Biochemist: The target is an HdeA/HdeB family protein from Betaproteobacteria: MRTLLLAVAACFAFHAHAADEPKKPPVTLDFRLEPGKIHEECMKLAKDQAKRFEWTSDTNIDFNVHYHKGQEAFYPFKANNRKAAKARFVADHADEYCWMWIAKKEPATVRGSIK

The starting binder is a nanobody, numbered sequentially along its chain: QVQLVESGGGSVQAGGSLRLSCAASGNVSDILTYGWFRQAPGKEREGVAALNAVDGSTYYADSVKGRFTVSLDNAKNTVYLQMNSLKPEDTALYYCAAADEELLYLPLKPENYDYWGQGTQVTVSA

Predicted starting complex, target first:
Amino acid sequence: MRTLLLAVAACFAFHAHAADEPKKPPVTLDFRLEPGKIHEECMKLAKDQAKRFEWTSDTNIDFNVHYHKGQEAFYPFKANNRKAAKARFVADHADEYCWMWIAKKEPATVRGSIK
Amino acid sequence: QVQLVESGGGSVQAGGSLRLSCAASGNVSDILTYGWFRQAPGKEREGVAALNAVDGSTYYADSVKGRFTVSLDNAKNTVYLQMNSLKPEDTALYYCAAADEELLYLPLKPENYDYWGQGTQVTVSA
Repeated sequence: MRTLLLAVAACFAFHAHAADEPKKPPVTLDFRLEPGKIHEECMKLAKDQAKRFEWTSDTNIDFNVHYHKGQEAFYPFKANNRKAAKARFVADHADEYCWMWIAKKEPATVRGSIK
Repeated sequence: QVQLVESGGGSVQAGGSLRLSCAASGNVSDILTYGWFRQAPGKEREGVAALNAVDGSTYYADSVKGRFTVSLDNAKNTVYLQMNSLKPEDTALYYCAAADEELLYLPLKPENYDYWGQGTQVTVSA
């Protein structure tokens, strides 16, 4: 059946081990923001899962990593009025985490990656 | 590659002060986070203090907050740990560490650091 073939194909193509889980492809960042606009990249992370990211912007922007519990947002990292970051984020619990870039008074072109 | 060399360890009585130094050499412009760690005999290495070299933010373990201060002299590529009001519980081998990334969230976890010094002993007697 199609579902069994998909499961078997995924399992038989690579016999992933706990220590050798398939790496997720990097998120490539290449976007332009008009003043006051935002861009988000959200992903589910397991407890203790790390993400390395770097980005540059041609103008100063505000940046954060956040997650939600109900209607409340929590911000493990904020970096305001910056043109760059090269950083490592480690999730202290399993959740969906969002990387957010906010253009200020000037438009911004943001480039980089999250791996 | 980066090399880190600690100095300033020694013996003091409880209530005393010491200043540890960590001189960085090699590709020092790549260092974005410095950390201080310690390990007492029979215990796991634990984070003491960290400094973000990009924005100057500092982080401290609860056990040392208010007593220890981390600082950076960019001209000398040297990070310091000023330790005041020392207690016998502060006795440990102290390590300097560095990473080539800003360590956001959990900067006191040793597994997040790429470069390590050899350590300098601090002994605090009652």

Structural biologist: Every structure and binding verdict here is a prediction from a modeled interface, not a measurement.

Biochemist: Would Glu102Ala, in the binder's CDR3 loop, likely compromise its hold on the target?

Structural biologist: Yes, the predicted hold is far weaker. Glu102 forms a salt bridge with target Arg82, rests against Ala87, and makes backbone hydrogen bonds with Lys86 and Arg88. With alanine, the binder cannot be placed reliably. Alanine could still make those backbone bonds, so I suspect the missing acidic side chain. The starting design remains our reference.

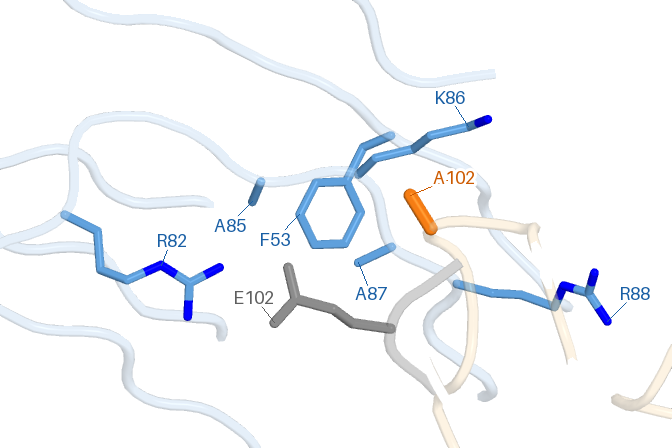
Binder Glu102Ala is overlaid on the earlier pose, with the old side chain gray, the new one orange, and target residues including Arg82, Lys86 and Arg88 blue. In every panel, a dashed line is a polar contact in that particular model; some don't hold up in repeat predictions, and the text doesn't count them.

Biochemist: Where does binder Glu101Pro belong: stronger, weaker or unchanged?

Structural biologist: Much weaker, by prediction. Glu101 makes salt bridges with target Arg52 and Arg88 and lies against Lys86 and Ala87. The mutant has no dependable binding position. Proline both removes the charge and constrains the backbone, and either could be responsible.

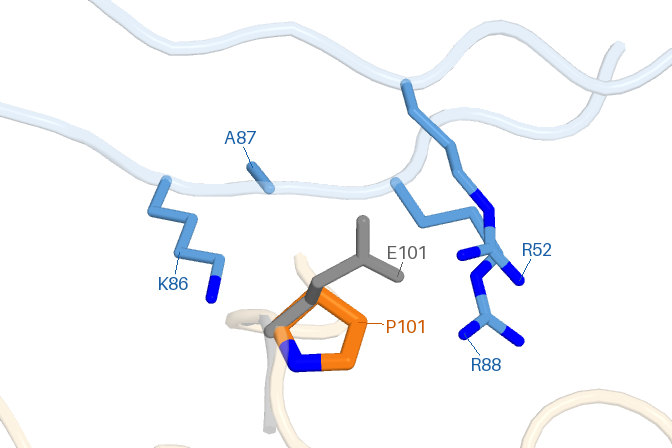
Binder Glu101Pro is overlaid on the earlier pose beside target Arg52, Lys86, Ala87 and Arg88.

Biochemist: What affinity change is expected for Asn112Trp, further along CDR3?

Structural biologist: A predicted increase, so this mutant becomes the reference. Asn112 has a backbone hydrogen bond with target Arg88, whereas tryptophan packs against both Arg88 and Val90. Its broad ring plausibly covers the valine and the arginine's hydrocarbon stem. That apparently outweighs the packing lost between binder Glu101 and target Arg52, and between binder Leu103 and target Arg88.

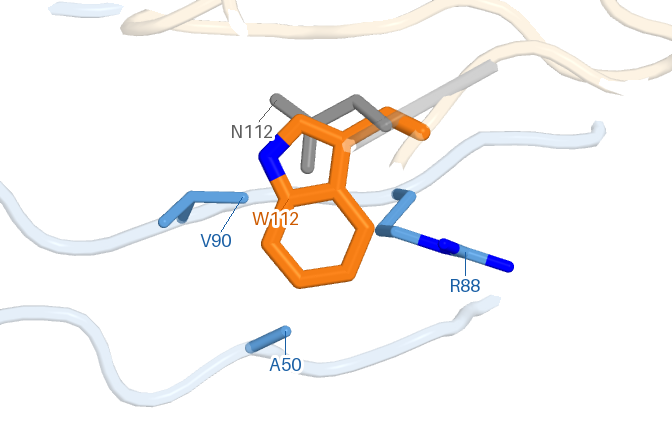
Binder Asn112Trp is shown with target Ala50, Arg88 and Val90.

Biochemist: Would a nanobody with Glu102Trp bind less well than this reference?

Structural biologist: Yes, far less well in the prediction. The glutamate that pairs with target Arg82 is gone, and no convincing complex emerges. A large ring seems no better a substitute for the charge than a small methyl group.

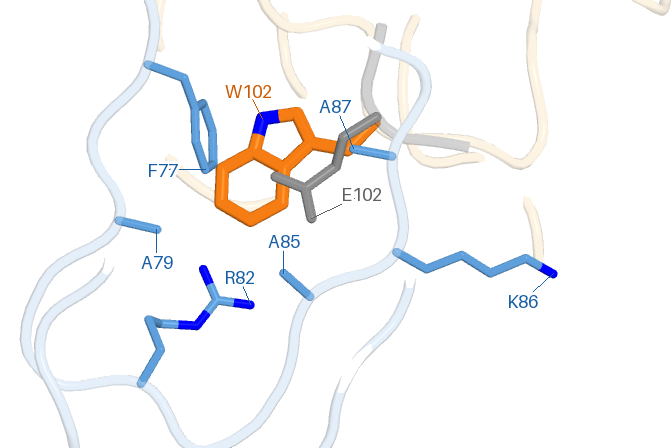
Binder Glu102Trp appears among target residues including Phe77, Arg82 and Ala87.

Biochemist: Which way does binding move with Tyr105Asp in CDR3?

Structural biologist: Predicted binding goes down. Tyr105 contacts target Pro76, Phe89, Ala91 and Asp92, and hydrogen-bonds to Asp92. Aspartate only grazes Pro76, Phe89 and Val90, although binder Leu103 regains its packing against target Arg88. Bringing a negative charge near target Asp92 may be the problem.

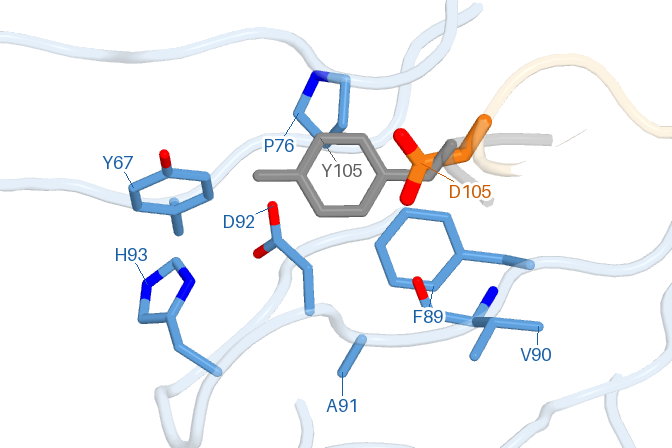
Binder Tyr105Asp is shown with target residues including Pro76, Phe89, Val90 and Asp92.

Biochemist: Is Leu32Val, in CDR1, likely to loosen the binder's hold?

Structural biologist: Yes, the modeled hold suffers badly. Leu32 only brushes target Lys86, yet the valine mutant cannot be positioned with confidence. Such a light contact doesn't explain so large a loss.

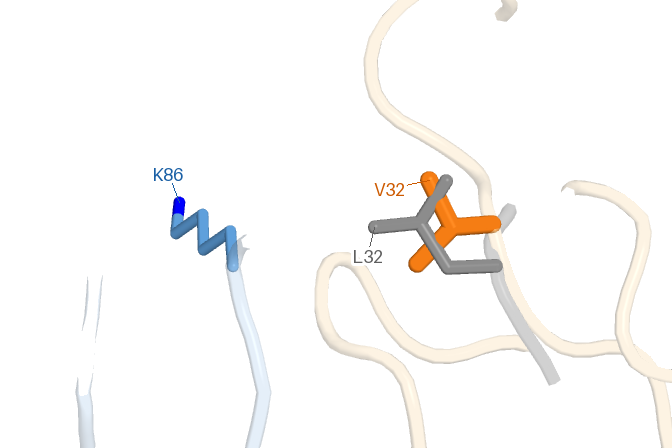
Binder Leu32Val is shown beside target Lys86.

Biochemist: How would you sort Asp55Trp in CDR2 together with Leu104Met in CDR3: stronger, weaker or unchanged?

Structural biologist: As a far weaker predicted binder. Asp55 has no consistent contact with the target. Leu104 nestles against target Phe53, Phe77, Ala87, Arg88 and Phe89, and its backbone hydrogen-bonds to that of Arg88. The double mutant yields no trustworthy arrangement, and I can't assign the loss to either mutation.

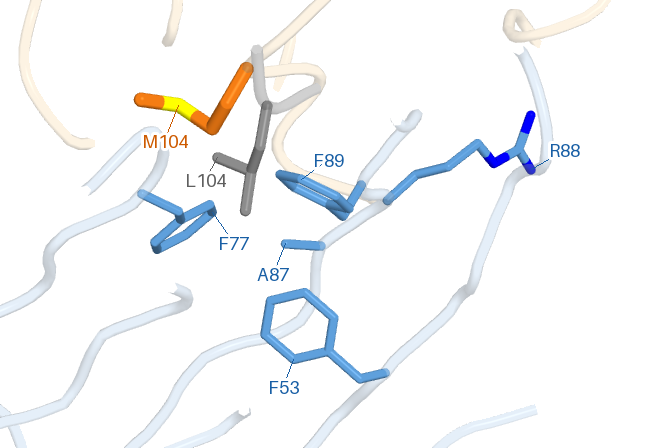
Binder Leu104Met is shown with target Phe53, Phe77, Ala87, Arg88 and Phe89.

Biochemist: What should happen to affinity with binder Leu104Lys alone?

Structural biologist: A decrease is expected. Of leucine's contacts, lysine retains only the packing against target Phe77, and the binder shifts position. This patch is rich in phenylalanine, so it probably offers a charged amine little compensation for leaving water.

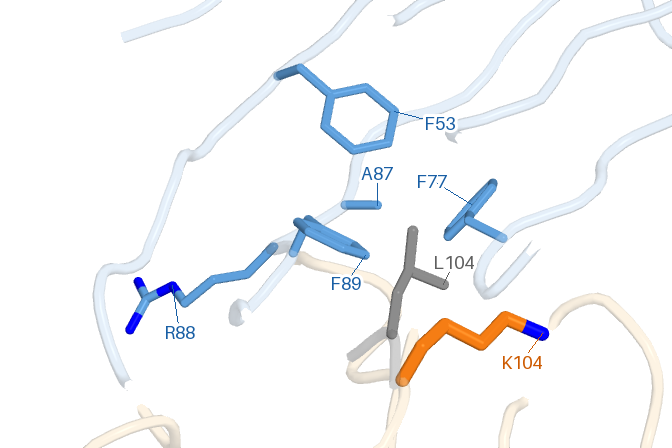
Binder Leu104Lys appears with target residues including Phe53, Phe77 and Phe89.

Biochemist: Would Leu104Ile leave the nanobody binding less well than the reference?

Structural biologist: No, it is predicted to bind better, and the mutation joins Asn112Trp in the reference. Isoleucine keeps the contacts with target Phe53, Phe77, Ala87 and Phe89 and the backbone bond to Arg88, though it stops packing against that arginine. Binder Tyr105 also gains contact with target Val90. Isoleucine branches close to the backbone and favors an extended chain, which may suit pairing with this target strand.

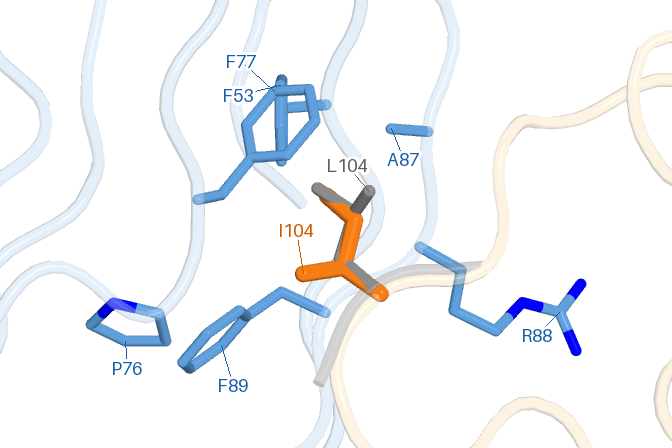
Binder Leu104Ile is shown among target residues including Phe53, Phe77, Ala87 and Phe89.

Biochemist: In which direction does binder Ile104Trp take binding?

Structural biologist: Downward, as modeled. Tryptophan reaches target Pro76, keeps Phe77 and Phe89, and hydrogen-bonds to the Arg88 backbone, but loses Phe53 and Ala87. Binder Tyr105 also loses its packing against target Pro76. The ring may be too bulky to settle where isoleucine does.

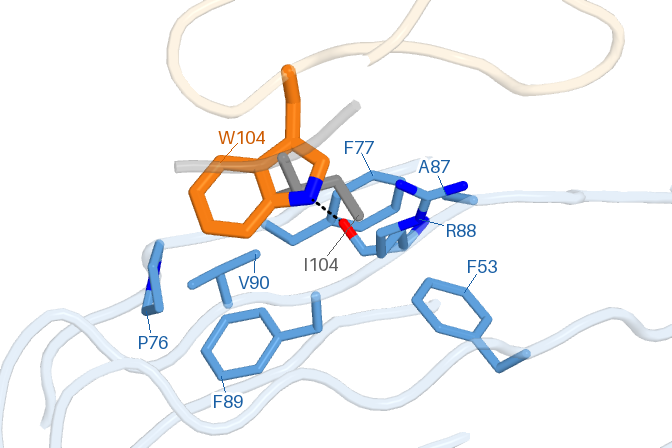
Binder Ile104Trp appears with target residues including Pro76, Phe77, Arg88 and Phe89.

Biochemist: Would Asp100Glu in CDR3 compromise the hold?

Structural biologist: Unlikely; the predicted hold stays about the same, and the reference keeps aspartate. Asp100 forms a salt bridge with target Lys86, while the longer glutamate makes only glancing contact. That bridge therefore seems dispensable.

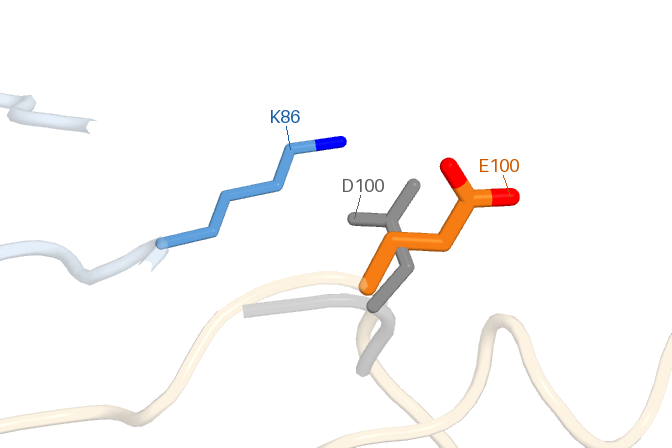
Binder Asp100Glu is shown beside target Lys86.

Biochemist: Stronger, weaker or no change for Val28Thr in CDR1?

Structural biologist: No real change is predicted, so it isn't carried forward. Neither side chain engages the target consistently, which fits a neutral result for a swap between similar shapes.

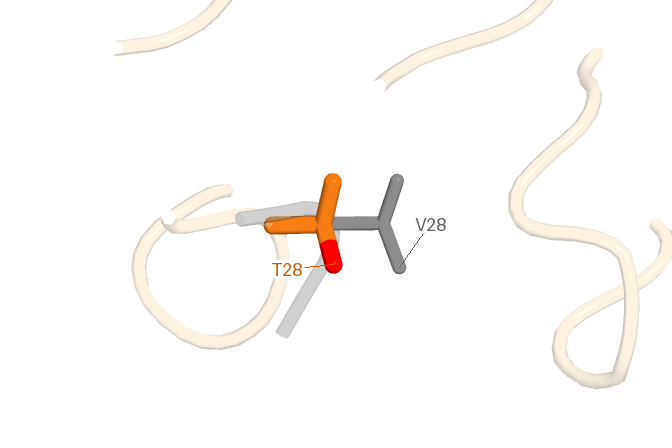
Binder Val28Thr is shown with no target residue near enough to draw.

Biochemist: What is the expected affinity change for binder Tyr105Phe?

Structural biologist: None to speak of in the prediction, and tyrosine stays. It contacts target Pro76, Val90, Ala91 and Asp92, whereas phenylalanine contacts Pro76, Phe89 and Asp92. Removing the hydroxyl costs the hydrogen bond to Asp92, which apparently contributes little overall.

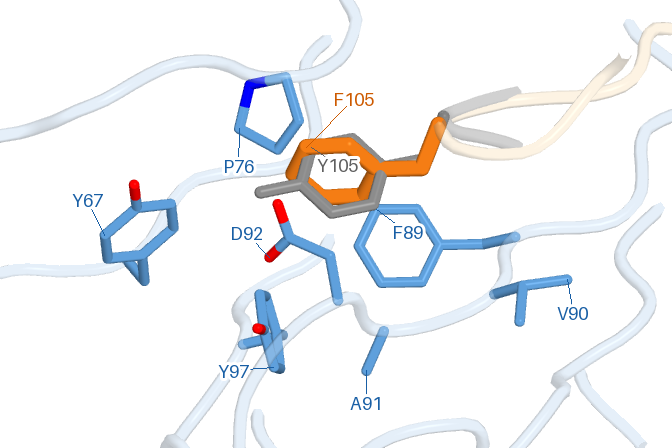
Binder Tyr105Phe appears with target residues including Pro76, Phe89 and Asp92.

Biochemist: Would a mutant with Val54Leu in CDR2 and Leu103Thr in CDR3 bind less well than the reference?

Structural biologist: Yes, its computed binding is far poorer. Binder position 54 skims target Arg82 with either side chain, while threonine loses Leu103's faint contact with target Arg88. These small differences don't account for the drop, and neither mutation is tested separately.

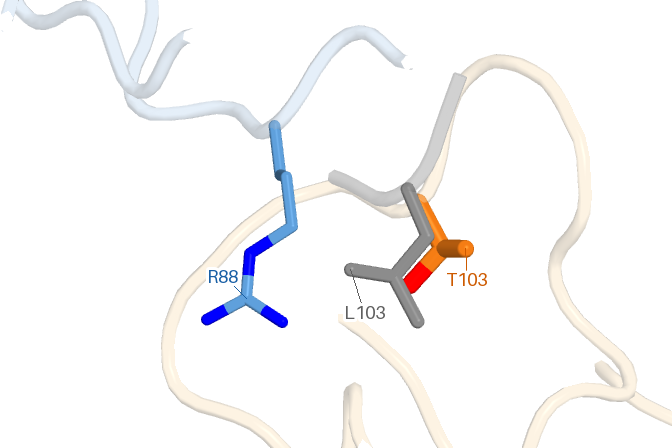
Binder Leu103Thr is shown beside target Arg88.

Biochemist: Which way does binding go when the binder combines Ile104Pro and Tyr105Phe?

Structural biologist: It is predicted to deteriorate. Proline keeps only target Phe77 from isoleucine's contacts, and phenylalanine keeps only the packing against target Asp92. Proline has no amide hydrogen to donate, and the backbone bond to target Arg88 disappears. Since Tyr105Phe alone is neutral, proline is the likelier cause.

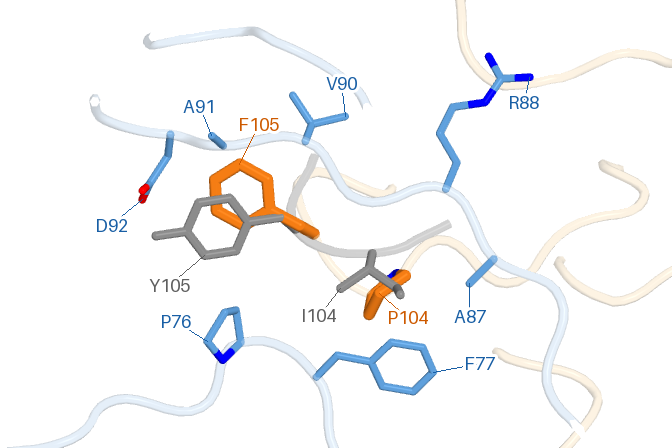
Binder Ile104Pro and Tyr105Phe appear with target residues including Phe77, Arg88 and Asp92.

Biochemist: Is Glu102Asn likely to weaken the binder's grip?

Structural biologist: Yes, severely, according to the prediction. Glutamate bridges to target Arg82, but with the shorter, neutral asparagine no reliable complex appears. Taken with alanine and tryptophan, this suggests that the site needs glutamate's charge, and perhaps its reach; polarity alone seems insufficient.

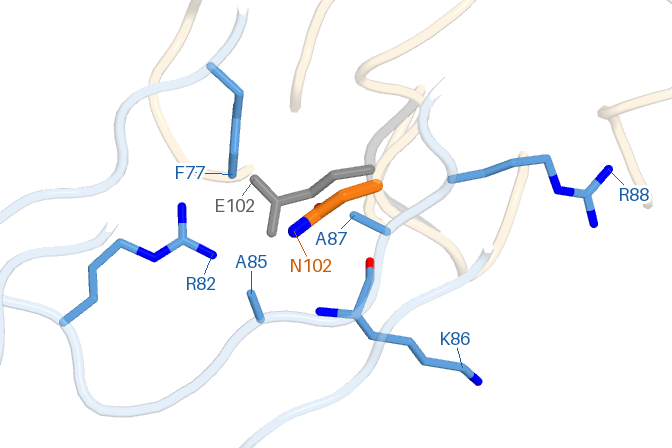
Binder Glu102Asn is overlaid on the earlier pose near target residues including Arg82, Lys86 and Arg88.

Biochemist: Which bin takes binder Asp100Glu plus Tyr105Gly: stronger, weaker or unchanged?

Structural biologist: Stronger, by prediction, and both mutations enter the reference. Position 100 trades its salt bridge with target Lys86 for a light touch. Glycine gives up tyrosine's packing and its hydrogen bond to target Asp92, and merely brushes Val90. Binder Ile104 also loses target Phe53 and Ala87, so the contact changes don't explain the gain. Asp100Glu alone is neutral, which points to glycine or the combination. Perhaps glycine lets the loop adopt a more comfortable backbone shape.

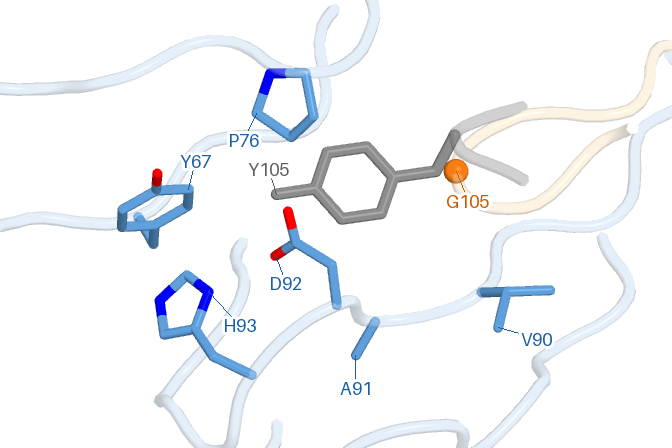
Binder Tyr105Gly is shown with target residues including Pro76, Val90, Ala91 and Asp92.

Biochemist: How is affinity expected to respond to Leu106Ser in CDR3?

Structural biologist: Hardly any change is expected, so leucine stays. Both residues sit against target Val90, although binder Leu103 loses its packing against target Arg88 in the mutant. A large hydrophobic side chain seems unnecessary at 106.

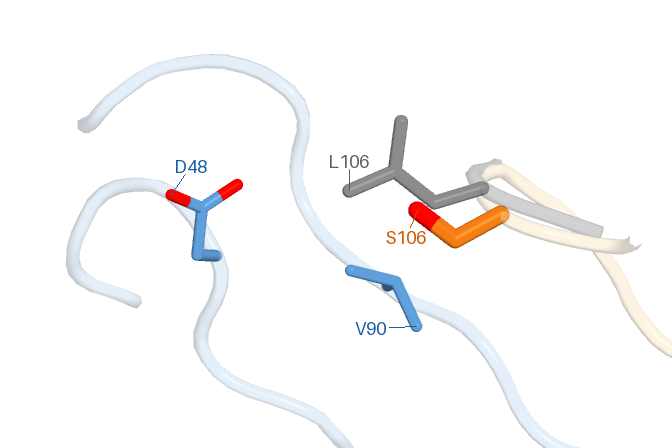
Binder Leu106Ser is shown with target Asp48 and Val90.

Biochemist: Which design comes out best overall?

Structural biologist: The one carrying Asp100Glu, Leu104Ile, Tyr105Gly and Asn112Trp. It is predicted to bind far better than the starting nanobody, and its interface is modeled with confidence.

Its sequence is: QVQLVESGGGSVQAGGSLRLSCAASGNVSDILTYGWFRQAPGKEREGVAALNAVDGSTYYADSVKGRFTVSLDNAKNTVYLQMNSLKPEDTALYYCAAAEEELIGLPLKPEWYDYWGQGTQVTVSA

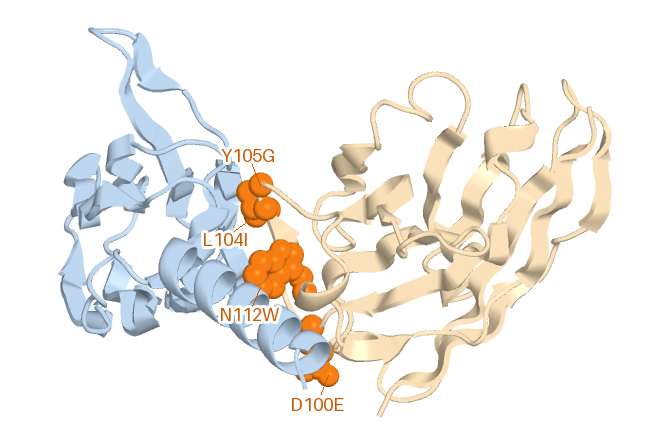
The whole final complex shows the target in pale blue and the binder in pale orange, with side chains that differ from the start as orange spheres.

Biochemist: So what does this target want from a binder?

Structural biologist: The predictions favor a CDR3 that pairs backbone to backbone with a target strand. In the final design, binder Glu102 bonds to target Lys86 and Arg88, and binder Ile104 to target Arg88 and Val90. Acidic side chains meet the nearby arginines: binder Glu101 pairs with target Arg52 and Arg88, and binder Glu102 with target Arg82.

They also favor a medium-sized, branched hydrophobic residue at binder 104, with isoleucine the best tried against target Phe77 and Phe89, and tryptophan at binder 112 over target Ala50, Arg88 and Val90. Binder positions 100 and 106 tolerate the swaps tried, and 105 needs no ring, with glycine favored alongside Glu100.

On the binder, the predictions argue against replacing Glu102, putting proline at 101 or 104, placing lysine or tryptophan at 104, or introducing aspartate at 105. They also favor keeping Leu32, and the Val54 and Leu103 pair, however modest their contacts look.